# A nanobody against a C40 family peptidase

The target is a C40 family peptidase from Bacillota, possibly a single domain of a larger protein. The site combines loops (D16, T61 to P64, S83 to A85, E95), strands (H68, H80, S82, K86, E87, T89 to N91) and the helical residues Y97, Y98 and H101.

Target sequence: MGVPYVWGGTAPDGWDCSGYTQYVMKENGITIPRTAVEQYNTGTAVNKTDLKAGDLVFFTTYKPGASHVGFYMGDGKFIHASSAAKEVTINSLSEDYYTQHYIGARRYIQ

Starting nanobody (VHH): EVQLVESGGGLVQPGGSLRLSCAASDYISDDIPMGWYRQAPGKGREFVAAIDHSGDTYYADSVKGRFTISRDNSKNTVYLQMNSLRAEDTAVYYCAAFYEGRNPREYWGQGTQVTVSS

This is the structural model for those sequences.
């Protein structure tokens, strides 16, 4: 149970980024809070240089603080759900948008 | 390309009200988070208010109780009702939308001036 179950493709109705992370963690026997803000305020802080697959990565977009979250997959990539795009997809932390908006990471596994 | 166009700015006395509108030139998404930001001369851009994909609203402490954000998806428009305006509310107000999918984009308007002066 080092890497969370990954659900690719179209996100189900009613899910958002933090609902996706909560669901995946629950499927791996780990309870985390429902909202991105609470997920960011809980868990063990992880420096970007120390990321491991399964760590949660957080971004600030439309409001101050954590507003978007995904799972780090290794190799600079993360998987996340977007309610606006209605999809689960993979992006790189090195992309300008996600680099600019990155605020931190949290570890729940271990 | 989607354009956001702000309107409704102007000159108003302290204690007055203004209603800002932000219209999208094309459909983006009913669920796209949108918000209002402002920049006073010589200062950085600061958060004012936002409405997320669920319709939940968020406000900067300095505007809580005075400003209300709302959305009309049928018109692709977001509003900011500004009441009890103060001199420190003077700024250029910008609308923005944040799309965080596979091809992420920030959409920003050109801004509308709000001036609160006696």
């Amino acid at each position: 149970m080092g890497v969370p179950y990954v659900w690719g493709g179209t996100a189900p109705d009613g899910w958002d980024c933090s609902g996706y992370t909560q669901y995946v963690m629950k499927e791996n026997g780990i309870t985390i809070p429902r909202t991105a803000v609470e997920q960011y305020n809980t868990g063990t802080a992880v420096n970007k240089t120390d990321l491991k697959a399964g760590d949660l990565v957080f971004f600030t977009t439309y409001k101050p603080g954590a507003s978007h979250v995904g799972f780090y997959m290794g190799d600079g990539k993360f998987i996340h759900a977007s309610s606006a795009a209605k999809e689960v997809t993979i992006n790189s932390l090195s992309e300008d948008y996600y680099t600019q908006h990155y605020i931190g990471a949290r570890r729940y596994i271990q | 390309e989607v354009q956001l166009v702000e309107s409704g700015g102007g000159l108003v006395q302290p204690g007055g009200s203004l209603r800002l509108s932000c219209a999208a030139s094309d459909y983006i998404s009913d669920d796209i988070p949108m918000g209002w930001y402002r920049q006073a001369p010589g200062k950085g851009r600061e958060f004012v208010a936002a409405i997320d994909h669920s319709g939940d609203t968020y406000y900067a402490d300095s505007v809580k109780g005075r400003f209300t954000i709302s959305r009309d998806n049928s018109k692709n428009t977001v509003y900011l009702q500004m009441n009890s305006l103060r001199a420190e509310d003077t700024a250029v107000y910008y609308c923005a939308a944040f799309y965080e999918g596979r091809n992420p984009r920030e959409y920003w308007g050109q801004g509308t001036q709000v001036t609160v002066s006696s």

Numbering runs sequentially along each chain, without an antibody scheme. All structures and binding effects here come from computation, not experiment. Each step mutates the reference, meaning the best design so far, and is compared with it.

## The strand and loop contacts

The first step, R102→H in CDR3, is about level with the reference by the score. The arginine hydrogen-bonds through its backbone to target E87 and N91, and both packs against and hydrogen-bonds to T89. Histidine keeps all of this and adds a bond to the backbone of target I90. The long, charged side chain seems dispensable, but the reference stays unchanged.

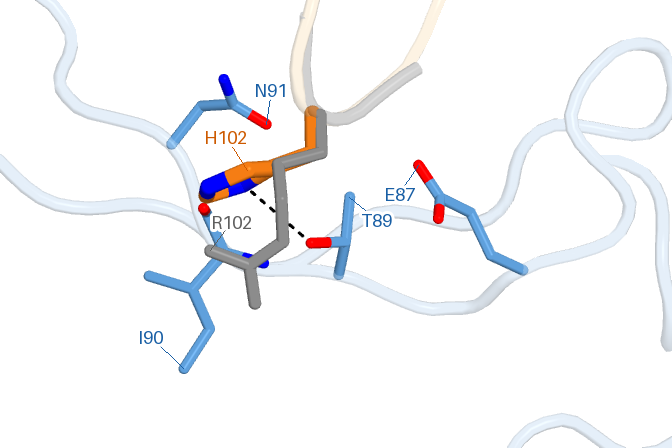
R102→H beside target E87, T89, I90 and N91, with the old side chain in gray, the new one in orange and the target's residues in blue. Each close-up shows one of several predicted models, with close polar atoms joined by dashes; a bond that most other predictions lack is treated as absent in the text.

H53→Y with Y58→G, both in CDR2, is far inferior by the score. Tyrosine at 53 still lies against target D16 and S83 but lacks the histidine's hydrogen bond to D16. Glycine at 58 gives up the ring that rested on target Y62 and K63, and binder R102 loses its backbone bond to target E87. A polar anchor and a packing surface go together, so either could be responsible.

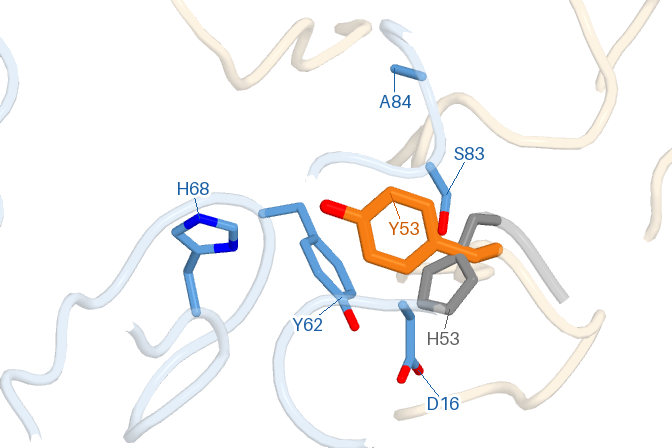
H53→Y with target D16, Y62, H68, S83 and A84.

Pairing Y58→Q with Y99→T in CDR3 gives an inferior design. Glutamine only grazes target K63, and threonine trades packing on target A84 and A85 for a faint touch on Y97. Binder H53 also loses its bond to target D16. As with glycine, the result suggests that 58 benefits from a broad ring, though the second mutation clouds the inference.

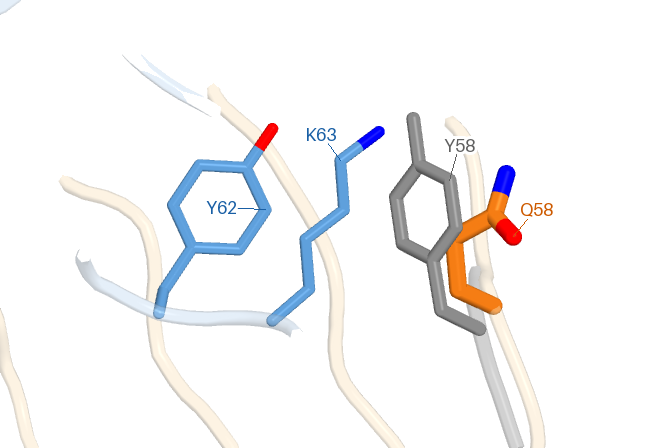
Y58→Q next to target Y62 and K63.

## CDR3 against the target's tyrosines

P104→V, in CDR3, is inferior by a wide margin. Valine packs on target Y97 and Y98 just as proline does, and binder E100 and E106 even gain hydrogen bonds to target H68 and Y97, respectively. The contacts do not explain the drop. Proline restricts its own backbone, so it may be holding the loop in a useful shape.

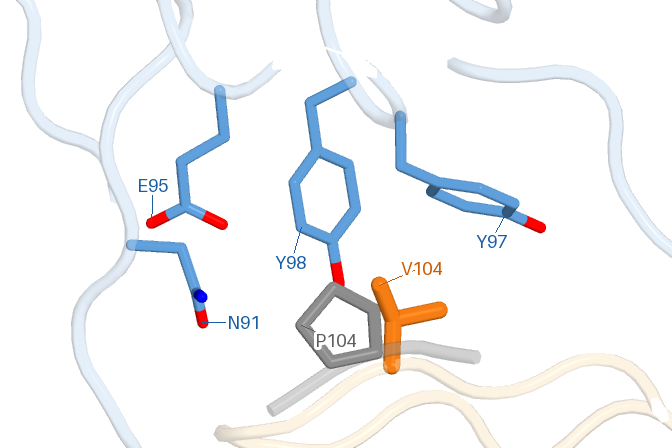
P104→V with target N91, E95, Y97 and Y98.

The CDR3 mutation F98→Y leaves the score essentially unchanged. Either ring packs on target T61 and Y62, and the added hydroxyl finds no steady partner. The reference keeps phenylalanine.

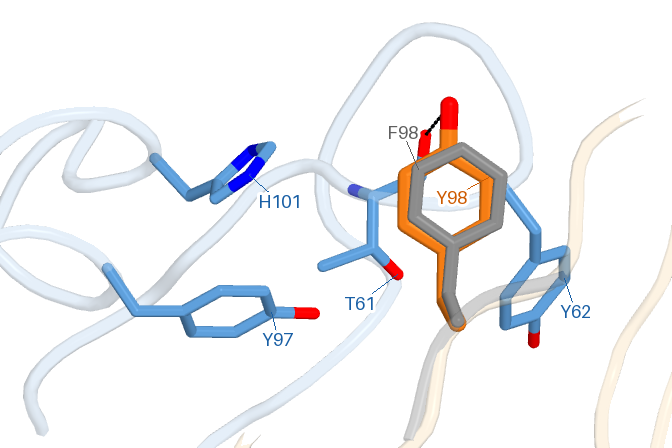
Binder F98→Y with target T61, Y62, Y97 and H101.

## Around target S82 and K86

With D31→F in CDR1, the design is superior by the score and becomes the reference. Aspartate forms a salt bridge with target K86, whereas phenylalanine packs on both K86 and S83. Binder G101 also gains a backbone hydrogen bond to target N91. A surface salt bridge competes with water and is often worth little, and a ring lying along the lysine's hydrocarbon stem may be the better use of this position.

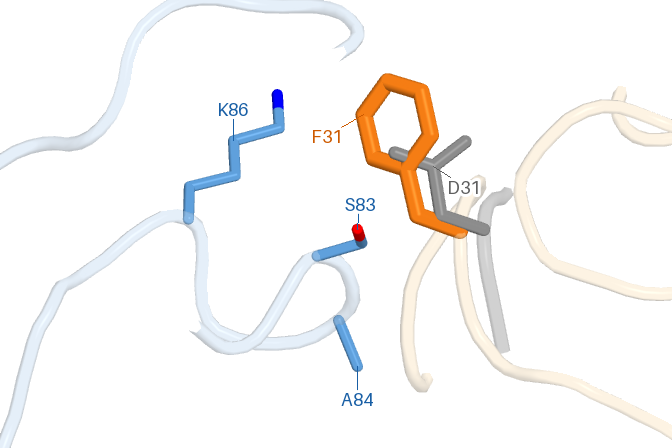
D31→F beside target S83, A84 and K86.

E100→T and E106→D, both in CDR3, are together superior, and both are carried forward. In the reference, E100 hydrogen-bonds to target T61, packs on H68 and bonds through its backbone to S82. Threonine gives up T61, keeps the rest and adds another hydrogen bond to S82. Aspartate at 106 retains the glutamate's bond to target H101 and its packing on Y97, and now hydrogen-bonds to Y97 too. Binder I32 also settles against target A84. Shorter side chains may place their polar groups with less loss of freedom, but the gain belongs to the pair.

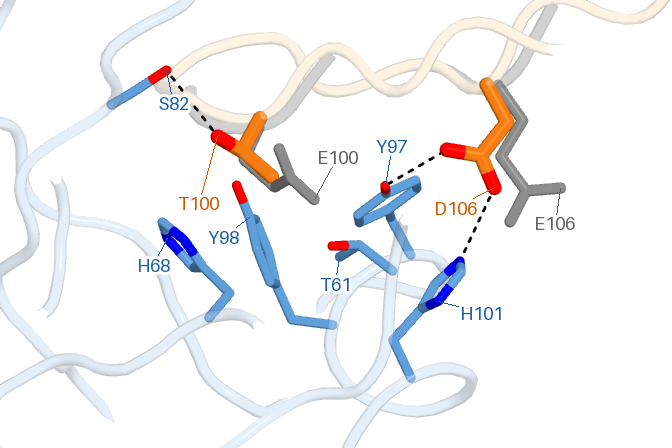
E100→T and E106→D among target T61, H68, S82, Y97, Y98 and H101.

The combination of F31→W and P104→Y is far inferior. Tryptophan still packs on target S83 and K86, but lacks a backbone bond to S83 that F31 makes in the current reference. Tyrosine covers target Y97 and Y98 and extends to E95. Elsewhere, binder A50 leaves target Y62, and binder S29 loses its packing and hydrogen bond at target A84. Since valine at 104 is costly on its own, removing proline could be sufficient, and tryptophan cannot be judged separately.

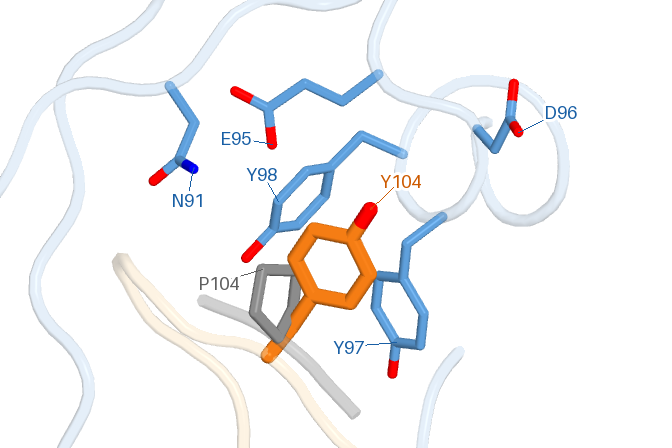
P104→Y with target N91, E95, D96, Y97 and Y98.

## The CDR3 backbone near target N91

Making G101→S and R102→I together also yields a far inferior score. The glycine backbone bonds to target N91 and Y98, and serine keeps only the Y98 bond. Isoleucine retains packing on target T89 and the backbone bond to N91, but loses the hydrogen bonds to E87 and T89. In CDR1, S29 comes off target A84 and F31 off S83. The thinner network of bonds along the strands is a plausible cause.

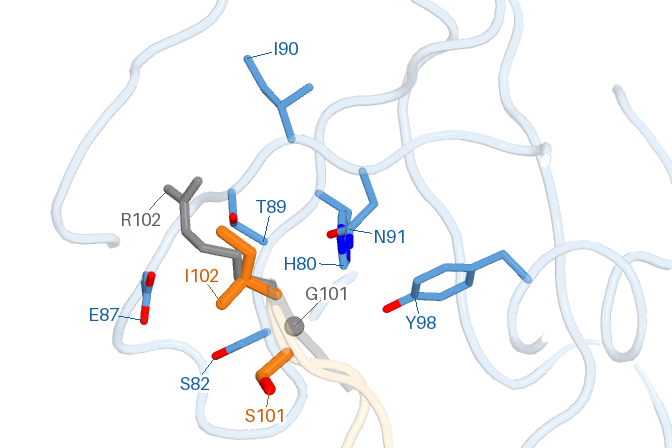
G101→S and R102→I with target H80, S82, E87, T89, I90, N91 and Y98.

S29→N in CDR1, combined with G101→N, is inferior to the reference. Asparagine at 29 only brushes target A84, where serine packs and bonds to the backbone. At 101, the bond to target Y98 again survives while the one to N91 disappears. Binder T100 picks up packing on target T61 and Y97 but loses a hydrogen bond to S82, which suggests the loop has shifted.

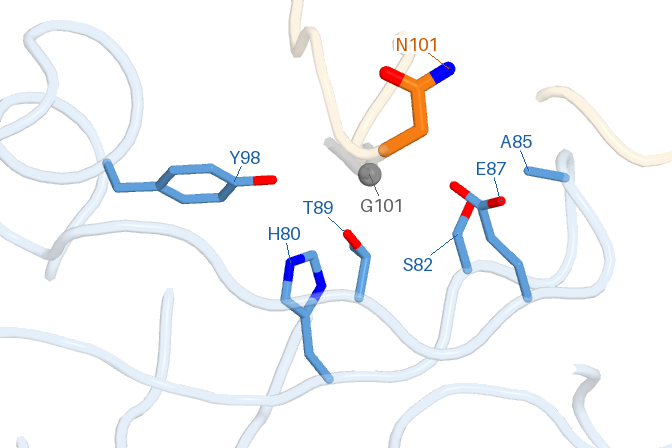
G101→N with target H80, S82, A85, E87, T89 and Y98.

By the score, Y99→P with G101→R is far inferior. Proline hardly reaches target A84, whereas tyrosine lies on A84 and A85. Arginine at 101 repeats the pattern of serine and asparagine, bonding to target Y98 but not N91, and binder T100 again loses a bond to target S82. Suspicion falls on replacing the glycine, although proline could also distort the loop.

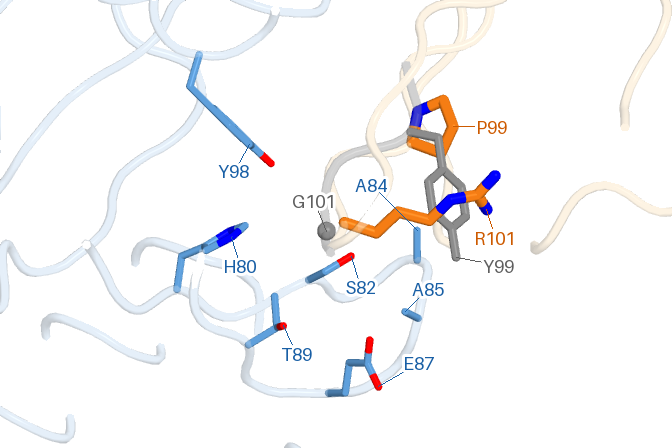
G101→R and Y99→P with target H80, S82, A84, A85, E87, T89 and Y98.

## The rim of CDR2 and the length of CDR3

S54→N, in CDR2, scores about the same as the reference and is not retained. Serine has no steady contact with the target, and asparagine just skims its D16. The position appears peripheral.

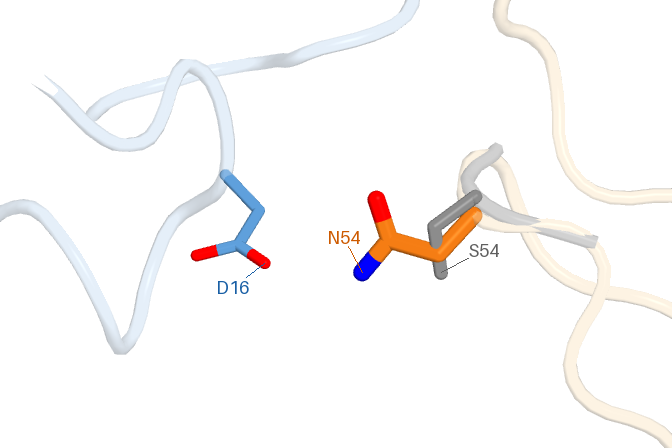
S54→N near target D16.

A design carrying T100→L and P104→L is far inferior. Leucine at 100 keeps the backbone bond to target S82 but cannot replace the threonine's hydroxyl, and it packs on T61 and Y97 instead of H68. Leucine at 104 still meets target Y97 and Y98, while binder G101 loses its bond to target N91. Once more, preserving the proline's packing partners is not enough, though the change at 100 may share the cost.

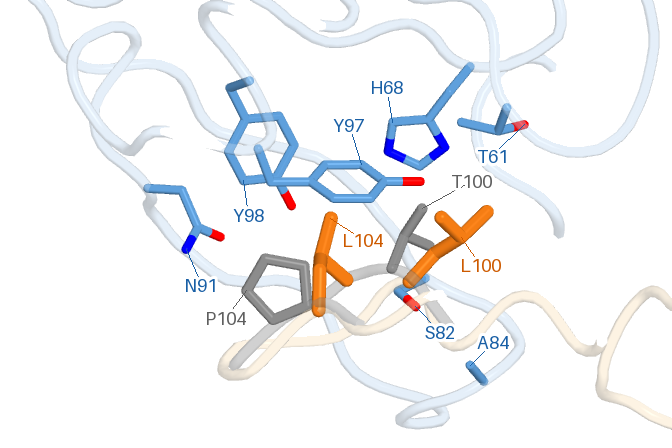
T100→L and P104→L with target T61, H68, S82, A84, N91, Y97 and Y98.

Y99→F comes out roughly equal by the score, so tyrosine stays. Phenylalanine makes only glancing contact with target A84 and Y97, in place of packing on A84 and A85. Binder S29 leaves target A84, and binder D106 loses its bond to target H101. None of these contacts seems essential individually, which cautions against blaming other declines on the loss at S29.

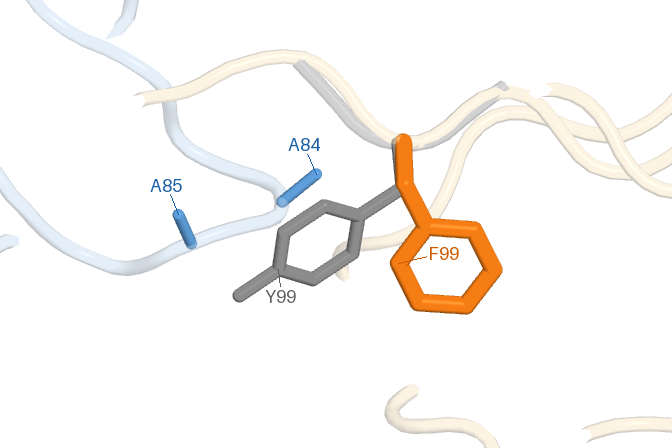
Y99→F beside target A84 and A85.

When F98→L accompanies Y99→T, the result is far inferior. Leucine still packs on target T61 and Y62. Threonine leaves target A84 and A85 and makes a backbone bond to Y97, while binder R102 loses its bond to target E87. Both positions tolerate an exchange between phenylalanine and tyrosine, so a ring may matter at one or both.

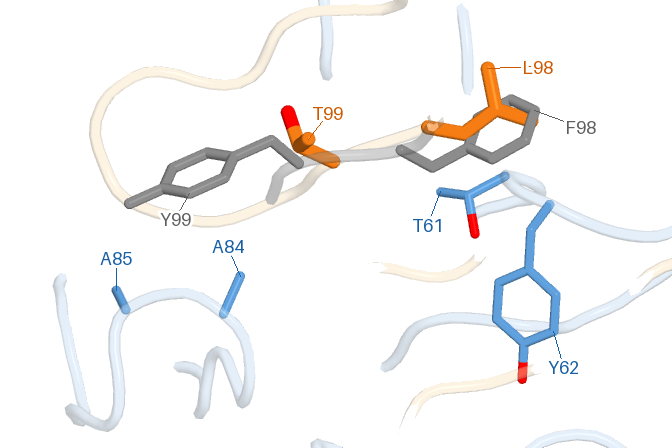
F98→L and Y99→T with target T61, Y62, A84 and A85.

D106→I alone makes the design far inferior by the score. Isoleucine keeps the packing on target Y97, but its side chain cannot make the aspartate's hydrogen bonds to Y97 and H101. Binder S29 and Y99 also come away from target A84. With glutamate and aspartate both accommodated here, the likely need is a polar group that accepts hydrogen bonds.

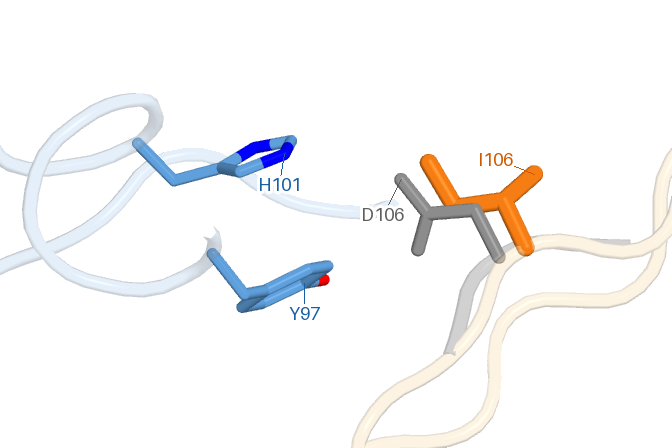
D106→I next to target Y97 and H101.

The single mutation G101→L is likewise far inferior. Leucine gains packing on target S82 and A85 but loses the backbone bonds to both N91 and Y98, and binder A50 lifts off target Y62. Every replacement tried at 101 lacks the N91 bond, and this step isolates the position. Glycine probably permits a backbone shape or close approach that a side chain obstructs.

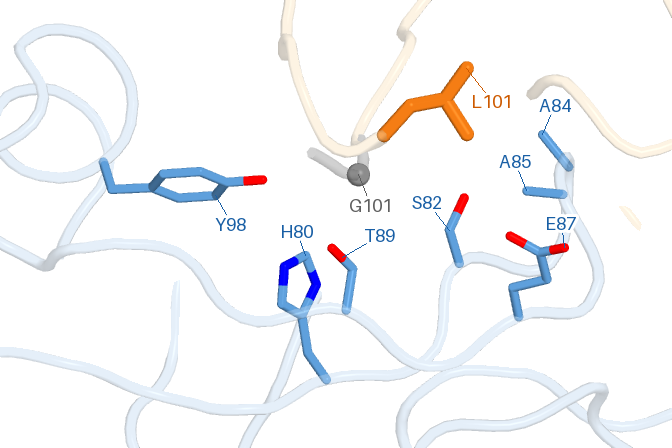
G101→L with target H80, S82, A84, A85, E87, T89 and Y98.

## Target A84 and the neighboring strand

I32→V in CDR1, together with R102→H, is superior by the score, and both mutations enter the reference. Valine packs on target A84 as isoleucine does, while binder S29 and Y99 lose contact with that residue. Histidine again preserves the arginine's contacts with target E87, T89 and N91 and adds the bond to the I90 backbone. R102→H made no clear difference in the starting design, so the gain could come from valine, from the pair, or from histidine in its new surroundings.

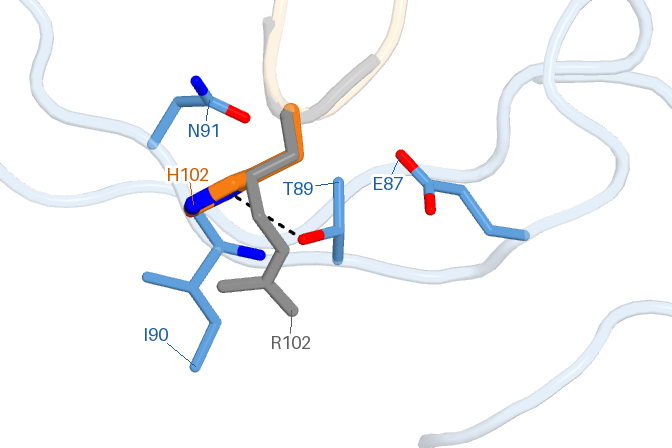
R102→H with target E87, T89, I90 and N91.

## What the site wants

That design is the best overall, far superior to the start by the score, with a confidently predicted interface. It carries D31→F, I32→V, E100→T, R102→H and E106→D.

Final sequence: EVQLVESGGGLVQPGGSLRLSCAASDYISDFVPMGWYRQAPGKGREFVAAIDHSGDTYYADSVKGRFTISRDNSKNTVYLQMNSLRAEDTAVYYCAAFYTGHNPRDYWGQGTQVTVSS

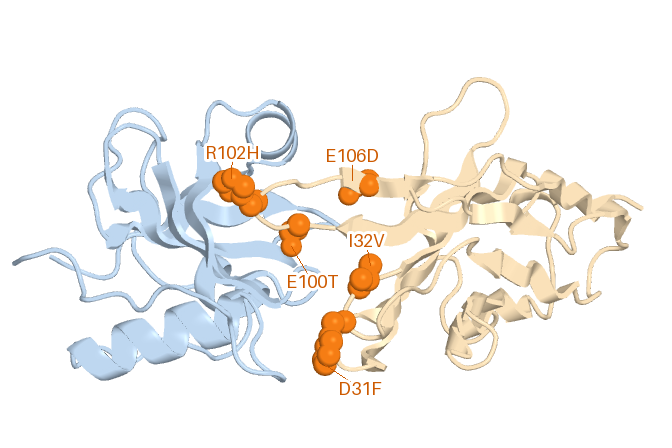
The whole final complex, with the target in pale blue, the binder in pale orange and the side chains that differ from the start as orange spheres.

The predictions favor a CDR3 that keeps its shape and its hydrogen bonds. That means glycine at binder 101, whose backbone meets target Y98, and proline at 104, against target Y97 and Y98. Around them, the favored design has a small hydroxyl side chain at 100 for target S82, histidine at 102 for the E87 to N91 stretch (arginine also serves), and a short acid at 106 for target Y97.

Rings are favored on the target's loops: phenylalanine at binder 31 over S83 and K86, and phenylalanine or tyrosine at 98 over T61 and Y62. Binder Y58, H53 and an aromatic at 99 look worth keeping, though the evidence against replacing them comes from paired mutations. V32 supplies compact packing on target A84. Binder P33, Y37, F47, A50 and D52 complete the contact with target Y62 to P64, but were never varied.

The predictions disfavor adding a side chain at 101, replacing the proline at 104, and swapping the acid at 106 for a hydrocarbon. Designs with aliphatic residues at 100 or 102 also fare poorly, though only paired mutations test them. Within this loop, extra packing does not appear to compensate for lost geometry and hydrogen bonds.